Student: The target is large ribosomal subunit protein uL29 from Acidovorax sp.: MTKSAELRQKDVAGLEAEIKSLQKAHFGLRMQKATQQLGNTATLKATRRDIARAKTILAEKQAAK

The starting antibody Fv, with each chain numbered sequentially, is: VH: EVQLVESGGGLVQPGRSLRLSCAASGFTSDDDYTHWARQVPGKGLEWVSGIWSYGIFAEYADSVKGRFAMSRDNAKNSLYLEMNSLRTEDTALYYCAKNLFFETPDTVYYTSVWGQGTTVTVSS VL: DIQMTQSPSSLSASVGDRVTITCRASQSVISFYSWYQQKPGKAPKLLINSVSTLQSGVPPWFSGSGSGTDFTLTISSLQPEDFATYYCQQLTDDSWTFGQGTKVEIK

The two are predicted to dock like this:
């Protein structure tokens, strides 16, 4: 789980890299669910929440510049 | 139902720019993949670019990287393709398409919606 | 980069024939595999996603199968409305790749 405080310490490039990494992880989990290989579906929901949080913080940093 | 309407095609000279638009209407999913594909008449389909609804970056086919830029306006439910440094081999019918993803407790699936296309002709 | 190689590029068949189209990915990656049908002057129509899942309204004589890098679309009894061009397609997290297409023509 990525805390908002940890994300806010990242610069724009760091947040963009984090979002891209989470996007790739989310796609992998989605494929596991689609092929019925995903045992813990809570990880898919948590990953979606992490993406949303990171995007919000990125938008805040871009607006402050 | 979801409908997609492309616009912005036309005749342009090589080296010039053109901006395509894709307007979505009707029911849309918060979880989608939206992309551009193109087709030379009588030839096969070629993917051009796409973006996940949850992503911040578009991805591009190697043939258009550095020349094409994709963007979206979520408030207008619209997607754009800015095509720069156009070449004769970019001549095609350009489609906008969406894969709308749905989850059930047991699985994930998607449906696909396509527009009717807008023609781009790059010719001296 | 992943290549999708589809065969045959075209075929002639009669109504009632069993038709098989194959598609091979250049490498095995986490992806969605789909089949599309396209008739002249029309946008492509999704038939099958996730290898074998028929879309709503698709006739039961269409089926998909495959694993790894090899995928097959089968039309068990070709109907007059099935003369079209068929494309396989792979979606990954950062790319979307079509096969070259297979044109199915009336004999």
């Amino acid at each position: 789980m990525t805390k908002s405080a940890e994300l806010r310490q990242k610069d724009v490039a760091g947040l963009e890299a984090e979002i891209k990494s989470l996007q790739k992880a989310h796609f992998g989990l989605r494929m596991q669910k689609a092929t019925q290989q995903l045992g813990n579906t809570a990880t898919l929901k948590a990953t979606r929440r992490d993406i949303a949080r990171a995007k919000t913080i990125l938008a805040e940093k871009q607006a402050a510049k | 139902e979801v409908q997609l309407v492309e616009s912005g095609g036309g005749l342009v000279q090589p080296g010039r720019s053109l901006r395509l638009s894709c307007a979505a209407s009707g029911f849309t999913s918060d979880d989608d993949y939206t992309h551009w594909a193109r087709q030379v008449p009588g030839k096969g389909l070629e993917w051009v670019s796409g973006i996940w609804s949850y992503g911040i970056f578009a991805e591009y086919a190697d043939s258009v990287k550095g020349r094409f830029a994709m963007s979206r306006d979520n408030a207008k439910n619209s997607l754009y393709l800015e095509m720069n440094s156009l070449r004769t081999e970019d001549t095609a019918l350009y489609y906008c398409a969406k894969n709308l993803f749905f989850e059930t407790p047991d699985t994930v699936y998607y449906t696909s919606v396509w527009g009717q296309g807008t023609t781009v002709t790059v010719s001296s | 980069d992943i290549q999708m190689t589809q065969s045959p590029s075209s075929l002639s068949a009669s109504v009632g024939d069993r038709v098989t189209i194959t598609c091979r990915a250049s490498q095995s990656v986490i992806s969605f595999y789909s089949w599309y049908q396209q008739k002249p002057g029309k946008a492509p129509k999704l038939l099958i996603n996730s290898v074998s899942t028929l879309q709503s309204g698709v006739p039961p004589w269409f089926s998909g199968s495959g694993s790894g890098t090899d995928f097959t679309l089968t039309i068990s009894s070709l109907q007059p409305e099935d003369f079209a061009t068929y494309y396989c397609q792979q979606l990954t997290d950062d790319s979307w790749t079509f096969g070259q297409g297979t044109k199915v023509e009336i004999k």

Where does it sit?

Tutor: On a mostly helical surface, where the target's Phe27 and Met31 lie among charged residues such as Lys20, Lys24, Arg30 and Lys33. All structures and effects here are computed predictions of the interface, not measurements. I label binder residues heavy or light; the rest are the target's. Each step modifies the template, meaning the best design so far.

Student: Does predicted binding rise after heavy p.Gly55Ser with light p.Ile30Thr and p.Asp93Gly?

Tutor: No, it falls, and the variant cannot be placed reliably. In the template, light Ile30 rests against Phe27 and Met31, light Asp93 pairs with Lys24, and heavy Gly55 grazes Gln23 and Lys55. Losing hydrophobic surface or charge could matter, but the effects are inseparable here.

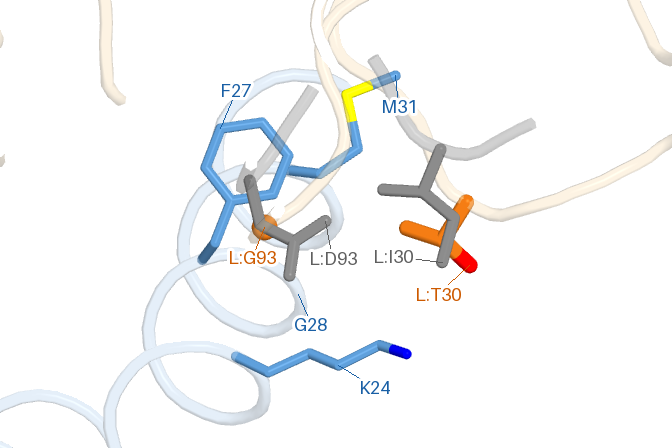
Light p.Ile30Thr and p.Asp93Gly near target Lys24, Phe27 and Met31, with old side chains gray, new ones orange and target residues blue. Dashes in these pictures mark polar contacts in a single prediction; a bond that most other predictions lack is treated as absent in the text.

Student: Does heavy p.Gly55Ser alone give better predicted affinity than the template?

Tutor: No, poorer, again without a dependable pose. Glycine's faint contacts explain little; perhaps this version of the CDR-H2 loop accommodates a side chain badly.

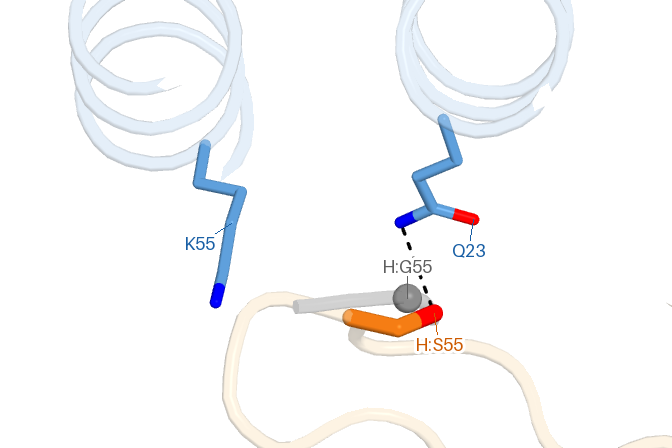
Heavy p.Gly55Ser beside target Gln23 and Lys55.

Student: Would heavy p.Tyr54Asp with light p.Phe32Tyr and p.Ser95Pro be worth keeping?

Tutor: No, modelled binding declines. Heavy Tyr54 ordinarily leans on Gln23, His26 and Ile51, and light Phe32 on Phe27, Arg30, Met31 and Ala34. Light Ser95 has no lasting contact, though proline could constrain its loop. The new pose is too uncertain to assign blame.

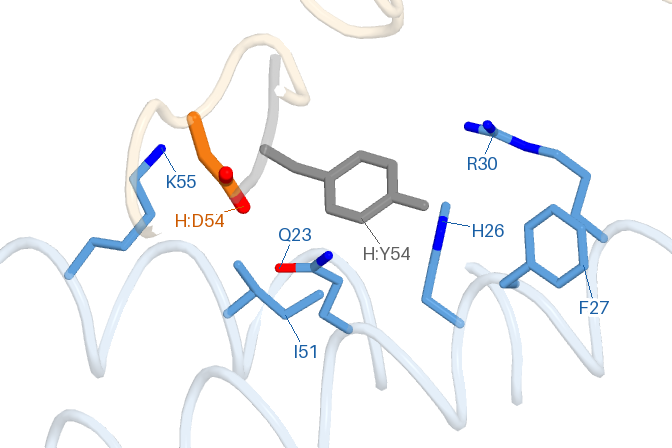
Heavy p.Tyr54Asp, overlaid on the template's pose, near target Gln23, His26, Arg30 and Ile51.

Student: Up, down or flat for heavy p.Phe57Arg, p.Glu103Gln and p.Val108Trp?

Tutor: Sharply down in the prediction, with no trustworthy pose. Heavy Phe57 lies against Glu16, heavy Glu103 forms salt bridges with Lys33 and Arg48, and heavy Val108 fits against Arg30, Lys33 and Ala34. Making the binder more positive near this basic surface may hurt, as may tryptophan's bulk.

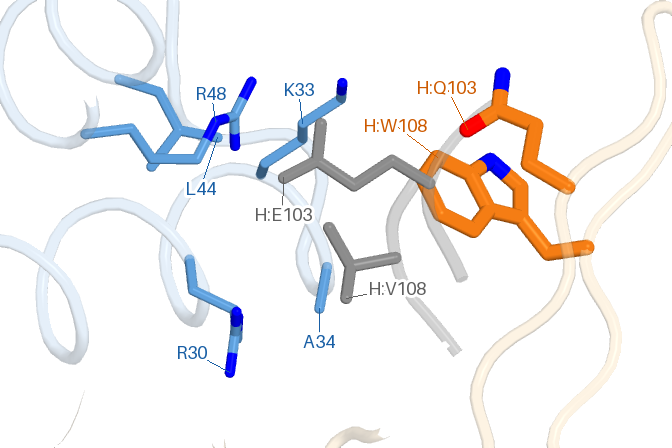
Heavy p.Val108Trp and p.Glu103Gln, overlaid on the template's pose, near target Arg30, Lys33, Ala34 and Arg48.

Student: Does binding rise after heavy p.Trp52Phe?

Tutor: No, the prediction stays flat. Either ring meets Phe27, so the smaller aromatic seems sufficient. Heavy Tyr54 adds a backbone hydrogen bond to Lys55, but the template stands.

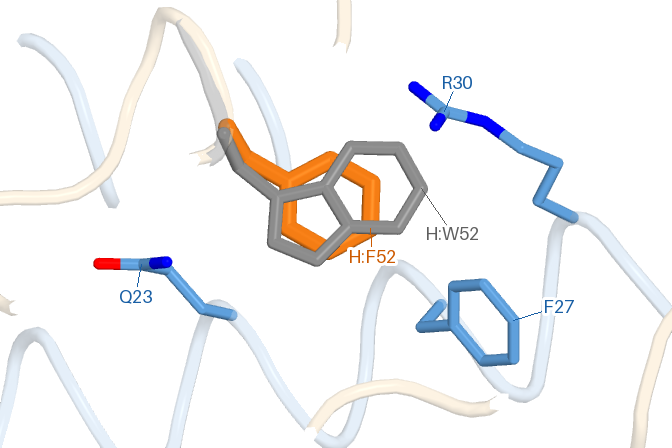
Heavy p.Trp52Phe beside target Gln23, Phe27 and Arg30.

Student: Does heavy p.Tyr54Asp by itself give better affinity?

Tutor: No, about equal predicted affinity. Aspartate loses tyrosine's Gln23 contact and keeps Ile51, while hydrogen-bonding to His26 and pairing with Arg30. Heavy Trp52 picks up Gln23, and heavy Phe101 loses Arg30. Polar gains apparently offset lost packing, and the template stays. This points toward the light substitutions, or the combination, in the earlier trio.

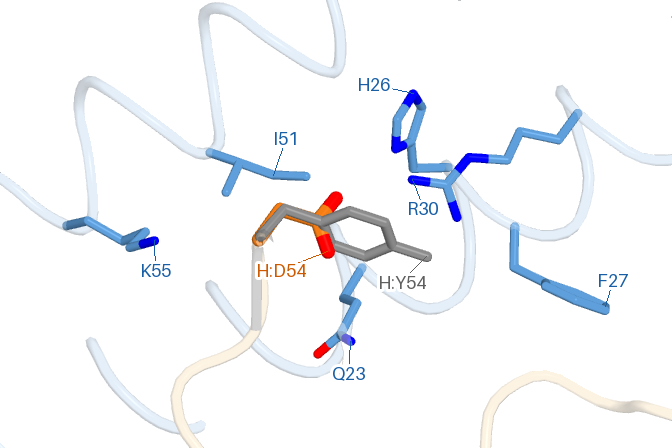
Heavy p.Tyr54Asp among target Gln23, His26, Arg30 and Ile51.

Student: Would heavy p.Asp32Thr with light p.Ser31Met and p.Trp96Ala be worth keeping?

Tutor: Yes, predicted binding improves, and this becomes the template. The contacts do not explain why. Heavy 32 and light 96 stay out of steady contact, light 31 only brushes Phe27 and Met31 either way, and light Ile30 loses Phe27. An effect on loop shape is possible.

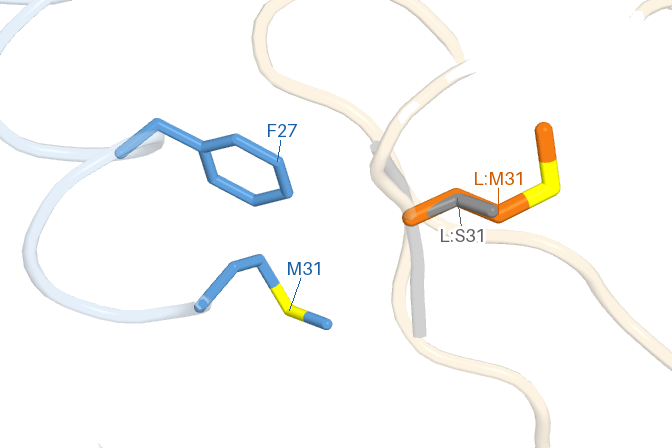
Light p.Ser31Met near target Phe27 and Met31.

Student: Up, down or flat for heavy p.Tyr54Phe, p.Ile56Gly and p.Asp106Glu?

Tutor: Far down, by prediction, and the pose is unresolved. Heavy Tyr54 loses only a hydroxyl, and heavy Asp106 merely skims Lys33 and Gln36. Glycine, however, removes the side chain that heavy Ile56 sets against Glu16, Ile19 and Lys55, making it a plausible but unproven cause.

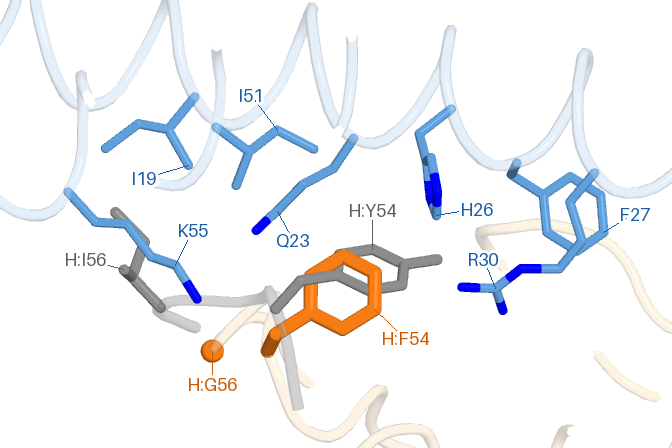
Heavy p.Tyr54Phe and p.Ile56Gly near target Ile19, Gln23, His26 and Lys55.

Student: Does binding rise after heavy p.Glu103Val?

Tutor: No, predicted binding falls steeply, leaving no reliable pose. Valine cannot replace glutamate's salt bridges to Lys33 and Arg48. Since this substitution comes alone, it is good evidence that CDR-H3 needs negative charge here.

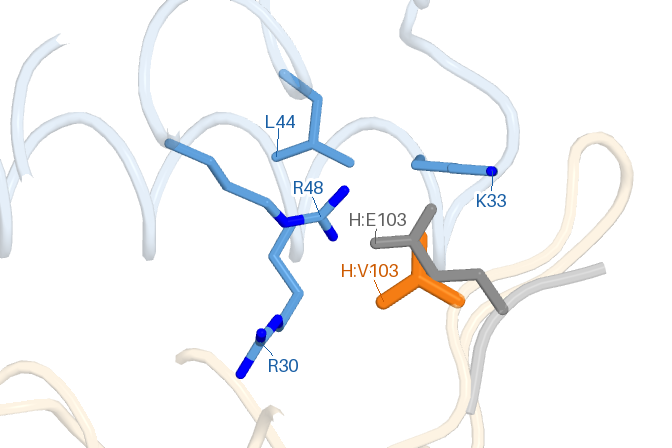
Heavy p.Glu103Val, overlaid on the template's pose, near target Arg30, Lys33 and Arg48.

Student: Do heavy p.Asp31Gly, p.Asp106Tyr and p.Thr107Glu give better affinity?

Tutor: No, much poorer predicted affinity, with placement uncertain. Glycine gives up heavy Asp31's salt bridge to Arg30, tyrosine adds bulk near Lys33 and Gln36, and glutamate replaces heavy Thr107, which hydrogen-bonds to Ala34's backbone. Any of these could contribute.

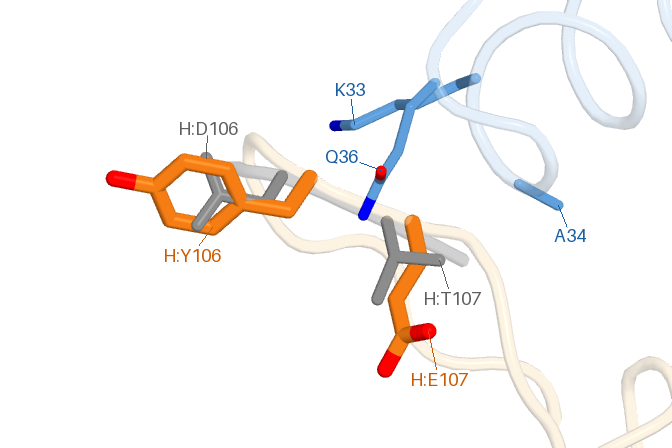
Heavy p.Asp106Tyr and p.Thr107Glu, overlaid on the template's pose, near target Lys33, Ala34 and Gln36.

Student: Would heavy p.Ile56Tyr, p.Phe101Tyr and p.Glu103Lys be worth keeping?

Tutor: No, computed binding declines greatly, and no convincing pose emerges. Lysine puts positive charge where heavy Glu103 meets Lys33 and Arg48, so repulsion is plausible. The tyrosines may also disturb heavy Ile56's fit against Glu16, Ile19 and Lys55, or heavy Phe101's against Arg30.

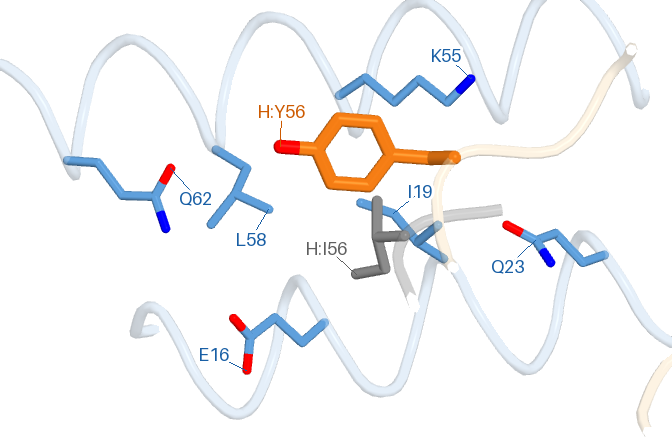
Heavy p.Ile56Tyr near target Glu16, Ile19 and Lys55.

Student: Up, down or flat for heavy p.Asp31Trp and p.Glu59Gln with light p.Ile30Tyr?

Tutor: Steeply down in the model, without a settled pose. The charges pairing heavy Asp31 with Arg30 and heavy Glu59 with Lys20 disappear, while a large ring replaces light Ile30 beside Met31. Lost charge is a reasonable suspect, though nothing isolates it.

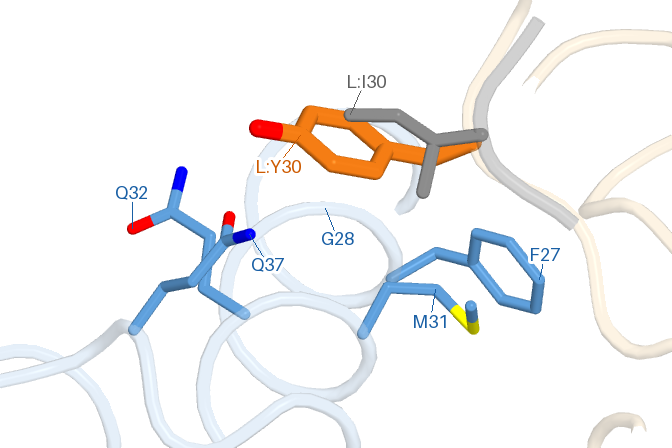
Light p.Ile30Tyr near target Phe27, Met31, Gln32 and Gln37.

Student: Does binding rise after heavy p.Phe101Tyr and p.Pro105Tyr with light p.Leu91Gln?

Tutor: No, it is predicted to fall a long way, and the pose is unclear. Heavy Phe101 rests on Arg30, while heavy Pro105 just reaches Lys33 and light Leu91 just reaches Phe27. Removing proline might loosen CDR-H3, and the added polar groups might suit their surroundings poorly.

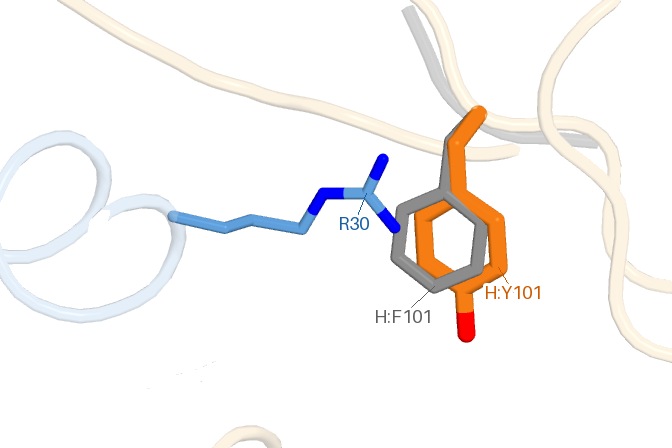
Heavy p.Phe101Tyr, overlaid on the template's pose, beside target Arg30.

Student: Does heavy p.Asn99Ile give better affinity?

Tutor: Yes, better predicted affinity, so it joins the template. Neither residue holds a contact with the target, yet heavy Trp52 now reaches Arg30 and light Ile30 regains Phe27. A hydrophobic side chain at the base of CDR-H3 may help position the surrounding loops.

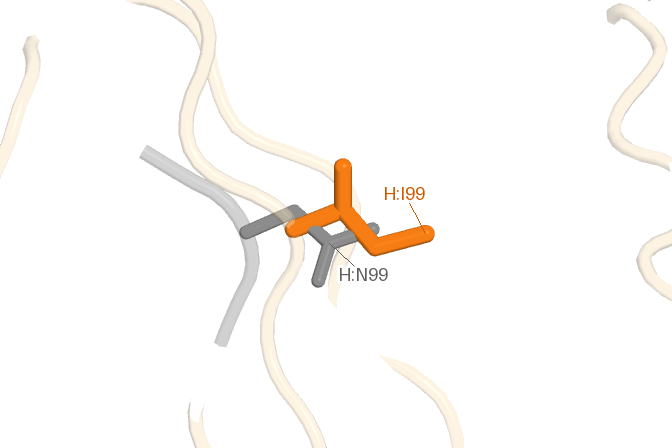
Heavy p.Asn99Ile, with no target residue near enough to draw.

Student: Would heavy p.Trp52Phe and p.Gly55Ser with light p.Asp93Phe be worth keeping?

Tutor: Yes, modelled binding improves, and all three carry forward. Light 93 trades its Lys24 salt bridge for a ring lying across Lys20, Gln23, Lys24 and Phe27; lysine's long hydrocarbon stem offers packing surface too. Heavy Phe52 keeps Phe27 but loses Arg30, and heavy Ser55 grazes Gln23.

Nearby, heavy Phe57 gains Lys20 and heavy Phe101 gains Phe27. Heavy Tyr54 moves its backbone hydrogen bond from Lys55 to Gln23 and leaves Ile51, while heavy Ile56 leaves Ile19. Neither heavy substitution helps alone on the starting design, which suggests light Phe93 matters, but it is never tried separately.

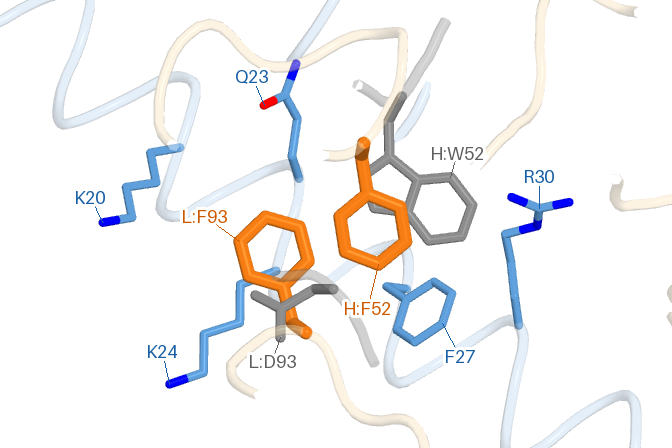
Light p.Asp93Phe and heavy p.Trp52Phe around target Lys20, Gln23, Lys24, Phe27 and Arg30.

Student: Up, down or flat for light p.Asp94Val?

Tutor: Down, as predicted. Light Asp94 supplies the template's salt bridge to Lys24, and valine makes no stable contact. Packing shifts toward Arg30 and Ala34 and away from Lys20, Phe27 and Gln32, apparently without compensating for the lost charge pair.

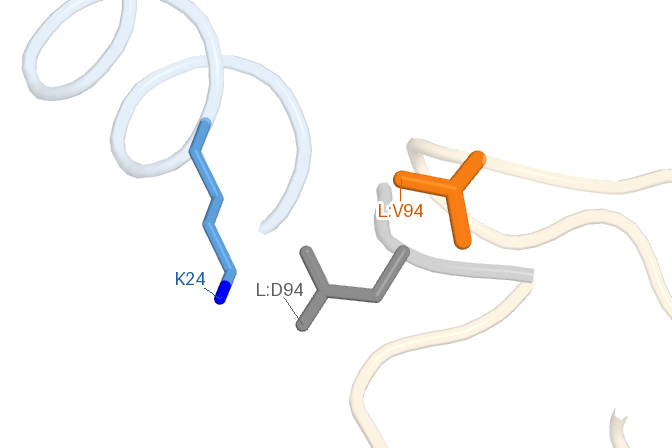
Light p.Asp94Val beside target Lys24.

Student: Does binding rise after heavy p.Leu100Tyr and p.Glu103Asp with light p.Thr53Ser?

Tutor: Yes, predicted binding rises, giving a new template. Heavy Glu103 by now pairs with Arg30 and Lys33, and the shorter aspartate keeps both partners. Heavy 100 and light 53 make no regular contact before or after. Heavy Val108 gains packing against Arg30 and Ala34, which may help, but no single substitution earns the credit.

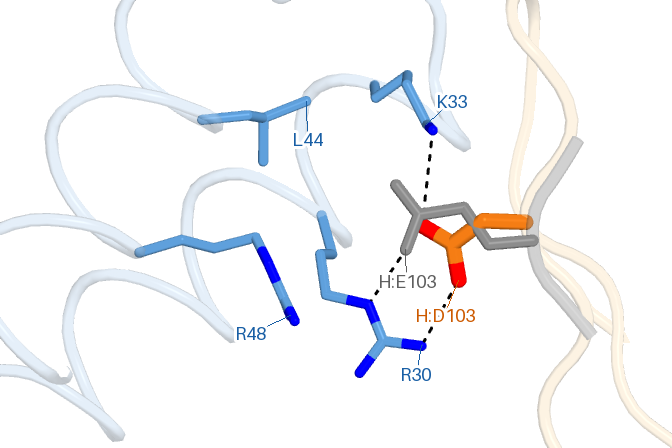
Heavy p.Glu103Asp near target Arg30, Lys33 and Arg48.

Student: Does light p.Phe32Tyr alone give better affinity?

Tutor: No, poorer predicted affinity. Both rings touch Phe27, Met31 and Ala34, so the contacts leave this unexplained. The hydroxyl may be unwelcome on such a nonpolar patch, which would also fit the earlier trio containing it.

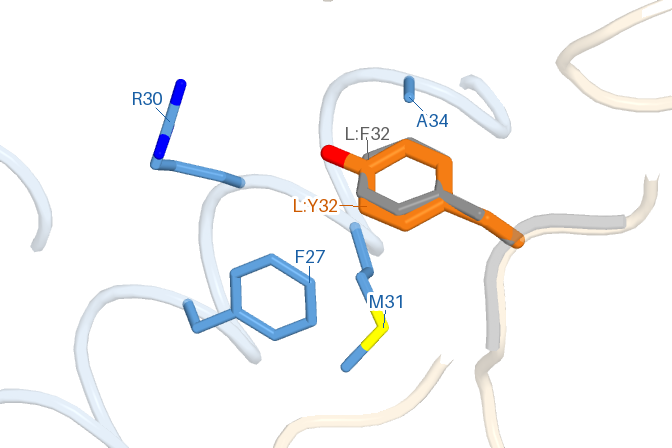
Light p.Phe32Tyr against target Phe27, Met31 and Ala34.

Student: Which design is best overall?

Tutor: The template that takes in heavy p.Leu100Tyr, p.Glu103Asp and light p.Thr53Ser. It has a confidently modelled interface and is predicted to bind far better than the start: VH: EVQLVESGGGLVQPGRSLRLSCAASGFTSDDTYTHWARQVPGKGLEWVSGIFSYSIFAEYADSVKGRFAMSRDNAKNSLYLEMNSLRTEDTALYYCAKIYFFDTPDTVYYTSVWGQGTTVTVSS VL: DIQMTQSPSSLSASVGDRVTITCRASQSVIMFYSWYQQKPGKAPKLLINSVSSLQSGVPPWFSGSGSGTDFTLTISSLQPEDFATYYCQQLTFDSATFGQGTKVEIK

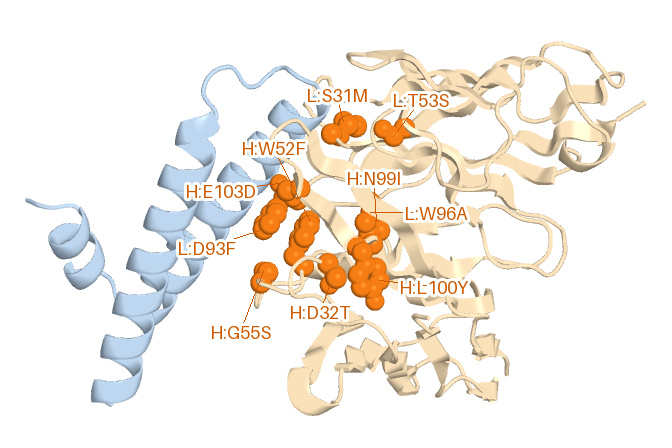
The whole final complex, target pale blue and binder pale orange, with side chains that differ from the start as orange spheres.

Student: What does this target want from a binder?

Tutor: The predictions favor a hydrophobic center with acidic partners around it. Heavy Phe52 and Phe101 and light Phe32, Leu91 and Phe93 surround the target's Phe27. Light Ile30 and Phe32 cover Met31, heavy Val108 meets Arg30 and Ala34, and heavy Ile56 and Phe57 lie against Glu16. Heavy 54 accepts tyrosine or, on the starting design, aspartate. Away from the target, isoleucine is preferred to asparagine at heavy 99.

The clearest charge preferences are an acid at heavy 103, facing Arg30 and Lys33, and light Asp94, facing Lys24. Heavy Asp31 pairs with Arg30 and heavy Glu59 with Lys20, though these are only changed in combinations. The predictions argue against removing these acids, reversing the charge at heavy 103, or adding a hydroxyl to light Phe32.